Designing a minibinder against an actinomycete single-stranded DNA-binding protein

A phenylalanine on a strand is the most distinctive residue of this site on the target, a single-stranded DNA-binding protein from Actinomycetes.

Target sequence: MAGETVITIAGNLVDDPELRFTPAGAAVARFRVASTPRTFDRQTNEWRDGEPLFLNCSAWRRLAENTAESLTRGTRVIVTGRLKQRTYDDREGNKRTAYELDAEEIGPSLKSATATVTKNGRNNAQQPTHEPATDPWANSLQQPQYAAEPPF

Starting binder, 64 residues: SAEEERRFRLLVRIYRRRYRRDPSGDPEEFMRRMARIFEGETLRLLERGARRYPRTLRRALAEA

Computed backbone of the complex, before any changes:
Amino acid sequence: MAGETVITIAGNLVDDPELRFTPAGAAVARFRVASTPRTFDRQTNEWRDGEPLFLNCSAWRRLAENTAESLTRGTRVIVTGRLKQRTYDDREGNKRTAYELDAEEIGPSLKSATATVTKNGRNNAQQPTHEPATDPWANSLQQPQYAAEPPF
Amino acid sequence: SAEEERRFRLLVRIYRRRYRRDPSGDPEEFMRRMARIFEGETLRLLERGARRYPRTLRRALAEA
């Protein structure tokens, strides 16, 4: 396990991740990322899309399960993992080469989206039921009696 | 086991969401569709889960 090529790619999921289980019972998720670089066009003084890069990715075990549950077609993601090349025979017997990314980490990009995070666990701590009473940074407008508060 | 039921529930939720053309949520129809998609251990997991956790299957299918 030395000499592996580690890369990071950011792009959009082409389709929903596919979740499966191997005969040994390991979860695996398969998905593809489309990464489209932007280049500056000096003649128009504007940024434009370059040629997209498509990369097949796999995630394993709990990462696979979380990926398939959390991410869908079109989601922008950031994936770091080990880039691998595979050779296979196609249906006609010809040798083909494919590149795959064995994901170590994957997350949604927050560049243009928000996310809600839920931790894995059978014994999750209860979410606090306590609601914050006030904004700690907004007290400079304090009034002598109770105040009419702005709408939440 | 609890882990087996969790994995079963996860697969049902994911693939129910993706195959929304069955508004009835019929467990037998869902399992027929899964048998066309899956084989090997994934299919065995689904078949065992449907047998062992029928309430979990019905609840997950109803969550559409």
């Amino acid at each position: 396990m030395a000499g592996e090529t580690v890369i990071t790619i950011a792009g959009n999921l082409v389709d929903d991740p596919e979740l499966r289980f191997t005969p040994a019972g390991a979860a695996v998720a398969r998905f593809r990322v489309a990464s489209t670089p932007r280049t500056f066009d000096r003649q128009t003084n504007e940024w434009r899309d370059g040629e997209p890069l498509f990369l097949n990715c796999s995630a394993w075990r709990r990462l696979a399960e979380n990926t398939a549950e959390s991410l869908t077609r079109g989601t922008r993601v950031i994936v770091t993992g080990r880039l691998k090349q595979r050779t296979y025979d196609d249906r006609e017997g010809n040798k083909r080469t494919a590149y795959e990314l064995d994901a170590e980490e994957i997350g949604p990009s927050l560049k243009s989206a928000t996310a809600t995070v839920t931790k894995n666990g059978r014994n999750n701590a209860q979410q606090p039921t306590h609601e914050p009473a006030t904004d700690p940074w907004a007290n400079s407008l304090q009034q002598p009696q109770y105040a009419a508060e702005p709408p939440f | 086991s609890a882990e087996e039921e969790r994995r079963f529930r996860l697969l049902v939720r994911i693939y129910r969401r993706r195959y929304r053309r069955d508004p009835s949520g019929d467990p037998e129809e869902f399992m027929r569709r899964m048998a066309r998609i899956f084989e090997g251990e994934t299919l065995r997991l689904l078949e065992r889960g449907a047998r062992r956790y029928p309430r979990t299957l019905r609840r997950a299918l109803a969550e559409a």

That phenylalanine, F21, shares its strand with L19 and R20, and a nearby target helix presents E65, A68 and E69. The binder lays its first helix across strand and helix, while its third helix meets F21. All structures and changes in binding described here are computed, and none has been checked by experiment. Each trial edits the reference, the best design so far.

1. P23F replaces a proline at the end of the binder's first helix that has no lasting contact with the target. It seems from the prediction that the variant binds about as strongly as the reference. The phenylalanine finds no target partner either, and the edit is not kept.

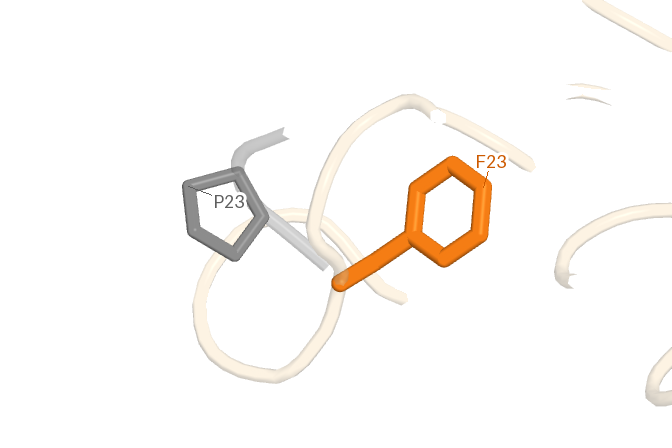
P23F, with the old binder overlaid on the new pose, the old side chain in gray and the new in orange; target residues, otherwise blue, are too distant to be drawn. These views use one predicted model apiece and draw its polar contacts as dashes; the discussion ignores those that don't recur across predictions.

2. R6K changes a first-helix arginine that forms a salt bridge with target E65 and lies near target R62. In the model, R6K renders the binder less sticky toward the target, so arginine stays. The lysine holds no steady contact. Positive charge alone appears insufficient, perhaps because the bridge needs arginine's longer reach and broad guanidinium group.

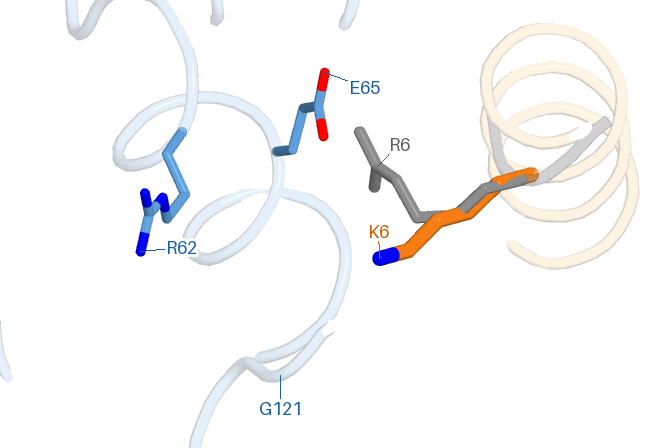
R6K, with target R62 and E65.

3. L10I alters a first-helix leucine that rests against target L19, E65 and E69. The variant is predicted to lose affinity and is dropped. Isoleucine keeps these partners and adds target A68, but its neighbors shift: binder R6 gains bonds to target N66 and E69, while binder R7 loses its hydrogen bond to target G25 and binder I14 leaves E69. Branching close to the backbone may seat the helix less well despite the new contacts.

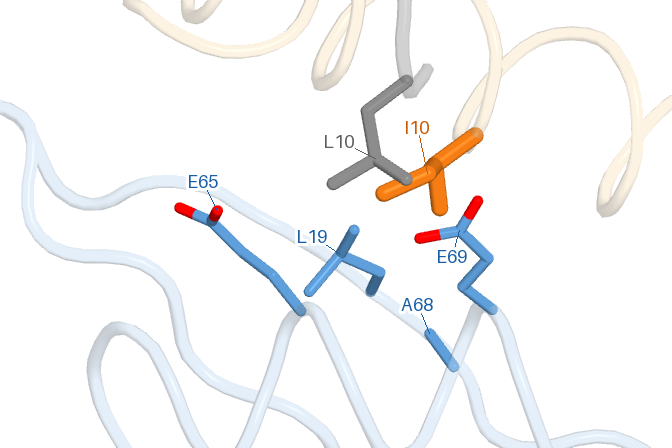
L10I, with target L19, E65, A68 and E69.

4. R7D reverses the charge of a first-helix arginine that lies against target F21, hydrogen-bonds to the G25 backbone and pairs with E65. Following R7D, the binder is expected to bind far less tightly, and the reference stands. Aspartate still touches F21 but loses the polar bonds and puts negative charge near E65. Repulsion and shorter reach probably both contribute.

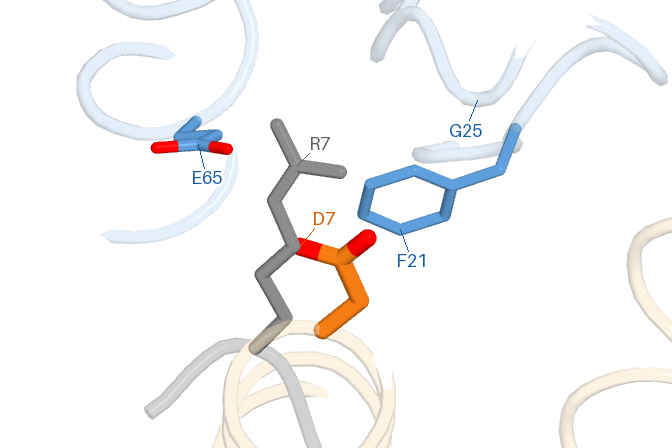
R7D, with target F21, G25 and E65.

5. L45M replaces a third-helix leucine that touches target F21. The variant seems, by computation, to bind about as strongly as the reference, which is retained. Methionine also packs against F21, suggesting that either hydrophobic side chain serves. The hydrogen bond from binder Y15 to target E18 disappears, as it does in trials 2 to 4, so it probably matters little.

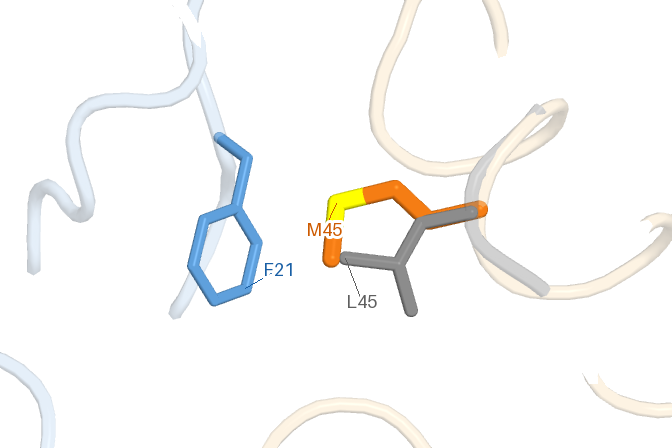
L45M, with target F21.

6. Y19A trims a first-helix tyrosine that makes no persistent target contact. In the model, Y19A renders the binder stickier, and the variant becomes the reference. Alanine does not engage the target either, and the contacts do not explain the gain. Indeed, binder R7 loses its salt bridge to target E65, binder Y15 its bond to target E18, and binder E41 its contact with target F21.

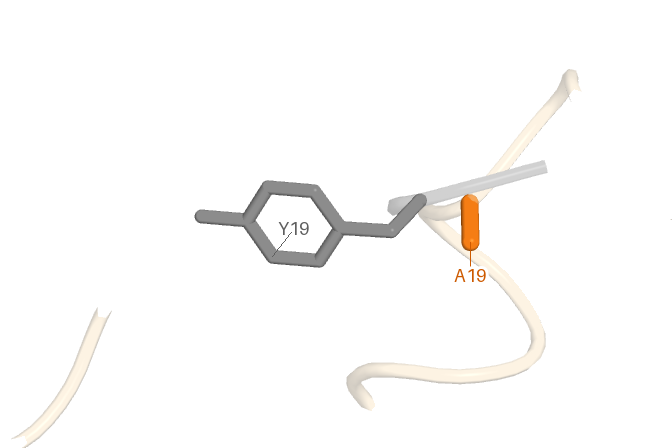
Y19A, with no target residue close enough to draw.

7. Y15L changes a first-helix tyrosine that hydrogen-bonds to the backbone of target L19. The variant loses predicted affinity and is set aside. Leucine has no stable contact, binder L10 and L11 come away from target L19, and binder E41 leaves target P23. The tyrosine's length and hydroxyl likely help hold the helix against the strand.

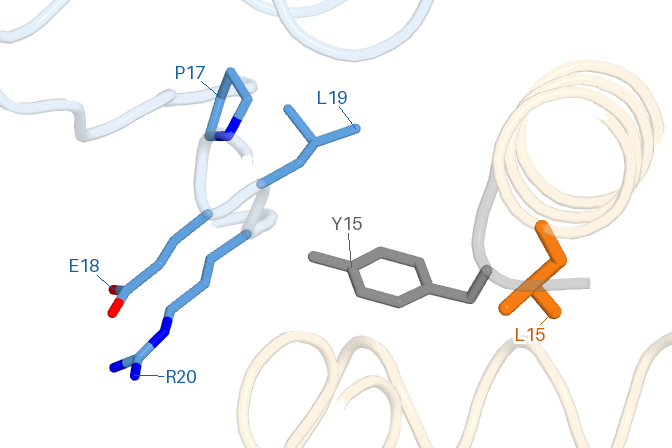
Y15L, with target P17, E18, L19 and R20.

8. F38N replaces a binder loop phenylalanine that leans on target R20. Following F38N, the binder is predicted to bind less tightly, so phenylalanine remains. Asparagine makes no lasting contact, binder Y15 loses its bond to target L19, and the binder's own R20 approaches the like-charged target R73. An aromatic face probably covers the target's arginine better than a small amide can.

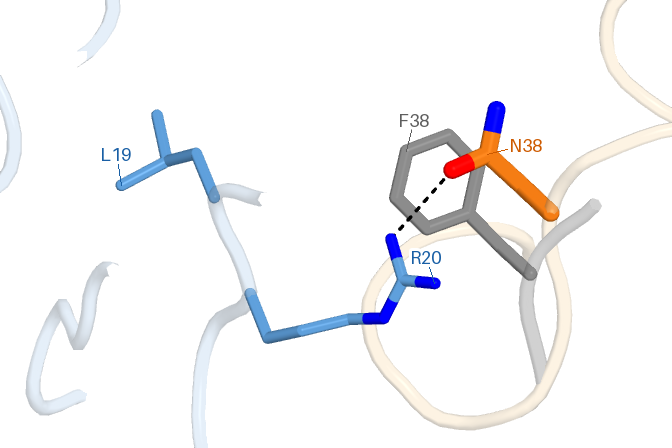
F38N, with target L19 and R20.

9. P23F is tried again, now alongside Y19A, with the binder's proline still not engaging the target. It seems from the prediction that this variant binds more strongly than the reference, and it is carried forward. Phenylalanine again has no steady target partner, so contacts offer no explanation. The contrast with trial 1 suggests that an edit's effect can depend on its background, here a smaller residue about one helical turn away.

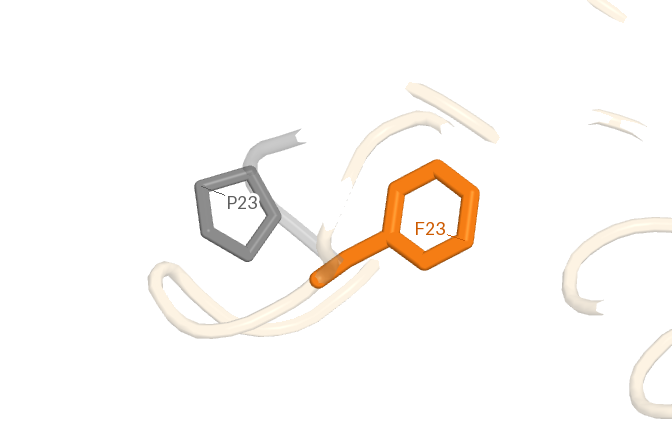
P23F, with no target residue within drawing range.

10. R6E+L11F+F38H changes the arginine paired with target E65, a first-helix leucine touching target L19 and F21, and the loop ring on target R20. In the model, these edits render the binder far less sticky, and they are discarded. Binder E6 loses the salt bridge and H38 only grazes target L19. Binder F11 keeps the leucine's partners, though its neighbor L10 slips off L19. The result fits trials 2 and 8, but no single edit can be blamed.

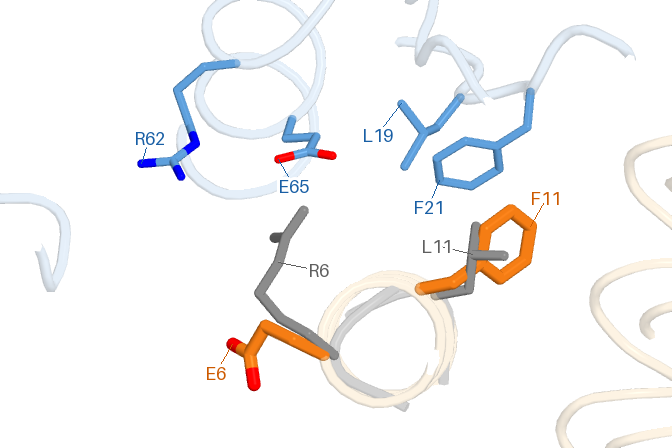
L11F and R6E, with target L19, F21, R62 and E65.

11. L10E+Y15N+R17K alters the first helix, where the leucine touches target L19, E65 and E69, the tyrosine bonds to the L19 backbone, and the arginine to the E69 backbone. The variant is predicted to lose much of its affinity and is not kept. It cannot be placed reliably on the target, so its contacts are unknown. A glutamate facing target glutamates is a plausible cause, although the edits are not separated.

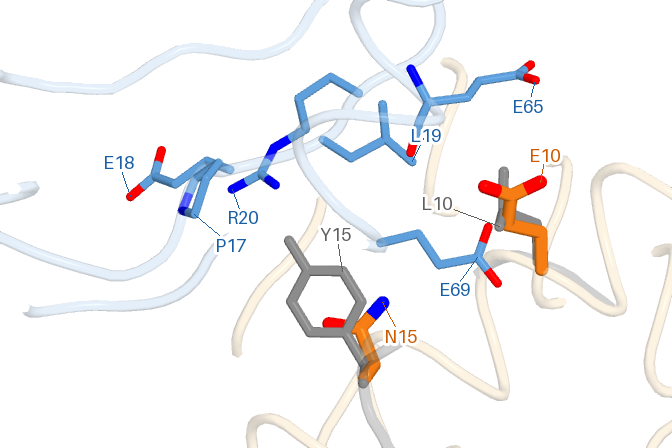
L10E and Y15N, overlaid on the earlier design's pose, with target residues including L19, R20, E65 and E69.

12. R33E reverses a charge on the binder's second helix, at a position with no regular target contact. Following R33E, the binder is expected to bind about as tightly as the reference, which stays. Glutamate makes no steady contact either, so charge here appears to matter little.

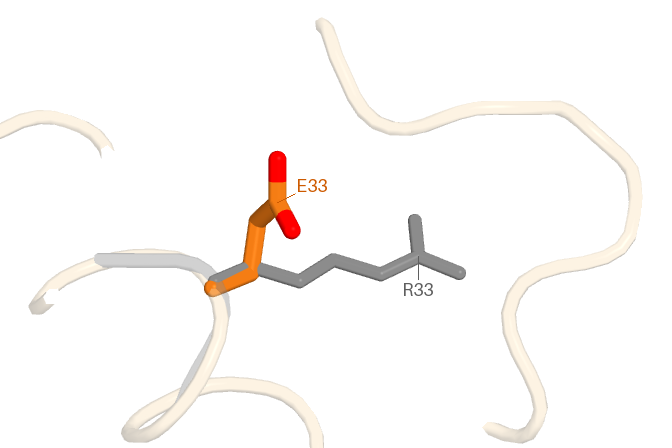
R33E, with no target residue near enough to show.

13. S1G+S24G+R44E changes the binder's first residue, a loop serine and a third-helix arginine, none in sustained contact with the target. The variant seems, by computation, to bind more strongly and becomes the reference. The new residues also stay off the target. Elsewhere, binder R21 takes over from R18 in a salt bridge with target D16, while like charges draw together: binder R21 with target R73, and binder D22 with target D16. Binder L10 leaves target E69, and binder L11 leaves target L19. A more flexible loop might let the first helix resettle, but no edit can be credited alone.

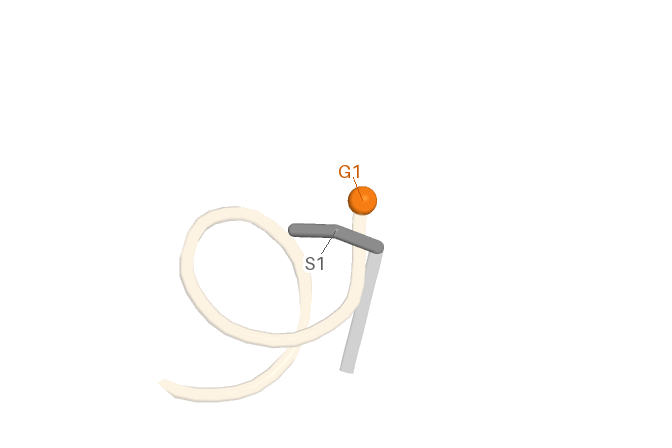
S1G, with no target residue close enough to draw.

14. T42M replaces a third-helix threonine that touches target R20 and hydrogen-bonds to the F21 backbone. In the model, T42M renders the binder less sticky, so threonine is kept. Methionine lies against target R20 and F21 without the hydrogen bond. Binder L45 loses target F21 and binder E41 loses target T22, although binder L11 regains target L19. The longer side chain likely crowds a spot suited to a small one bearing a hydroxyl.

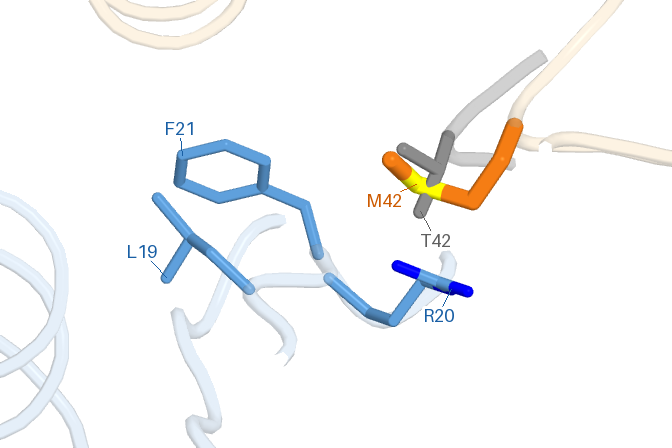
T42M, with target L19, R20 and F21.

15. L10E+L11K+E41L puts charges in place of the leucines that cover target L19, E65 and F21, and replaces a third-helix glutamate lying along target F21, T22 and P23. The variant suffers a large predicted loss of affinity and is dropped. No dependable bound arrangement emerges. Burying charge against a hydrophobic patch is probably costly, but L10E, shared with trial 11, is not isolated in either case.

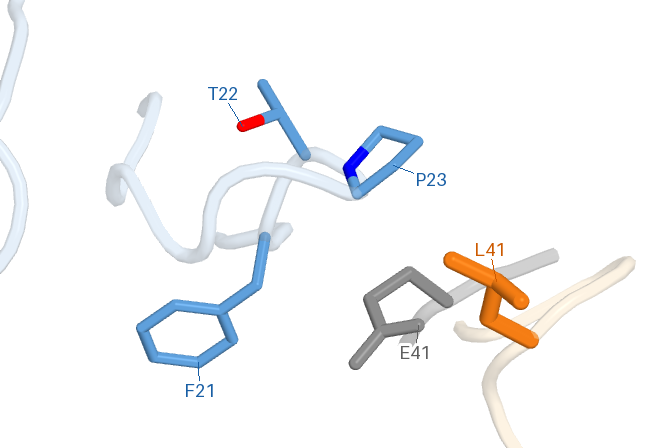
E41L, overlaid on the earlier design's pose, with target F21, T22 and P23.

16. R17S shortens the first-helix arginine that hydrogen-bonds to the backbone of target E69. Following R17S, the binder is predicted to bind far less tightly, and the edit is rejected. Serine has no steady contact, and the salt bridge from binder R21 to target D16 also goes. Binder L10 and L11 recover some packing, evidently too little to compensate. Arginine's reach probably secures this part of the helix.

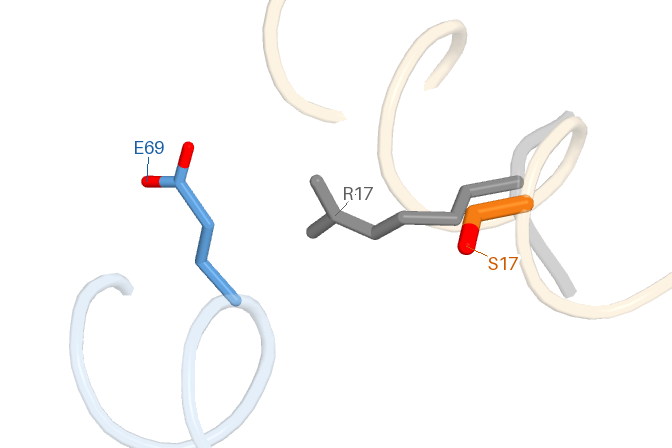
R17S, with target E69.

The best design overall comes from trial 13 and carries S1G+Y19A+P23F+S24G+R44E. It is predicted to bind far better than the starting binder, and its interface is modelled with confidence.

Final sequence: GAEEERRFRLLVRIYRRRARRDFGGDPEEFMRRMARIFEGETLELLERGARRYPRTLRRALAEA

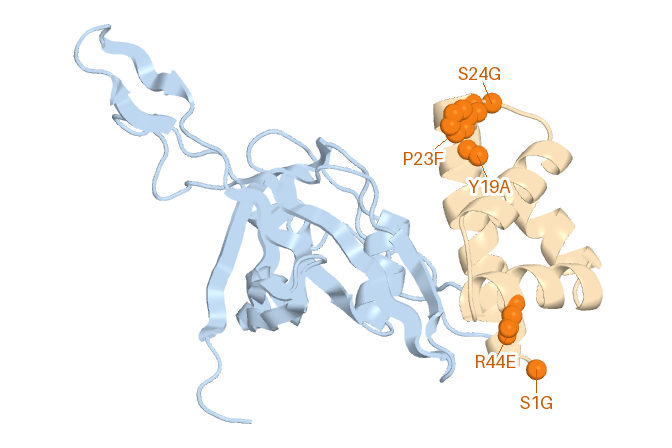
The final complex, with the target in pale blue, the binder in pale orange and side chains that differ from the start as orange spheres.

Every retained edit lies at a position without steady target contact, so such positions deserve exploring. At the interface, the predictions favor hydrophobic cover for the target's L19, R20 and F21 strand: leucines at binder positions 10 and 11, phenylalanine at 38, and leucine or methionine at 45. They also favor hydrogen bonds to that strand's backbone from binder Y15 and T42. Binder L11 and E41 both touch target F21, but they change only in combinations, so their individual requirements remain uncertain.

Along the first helix, the predictions favor arginine at binder positions 6, 7 and 17, reaching target E65, the G25 backbone and the E69 backbone respectively. They disfavor shortening these arginines, placing acidic residues near target E65, using isoleucine at binder position 10, and giving up the hydroxyl-bearing residues at 15 and 42 or the phenyl ring at 38.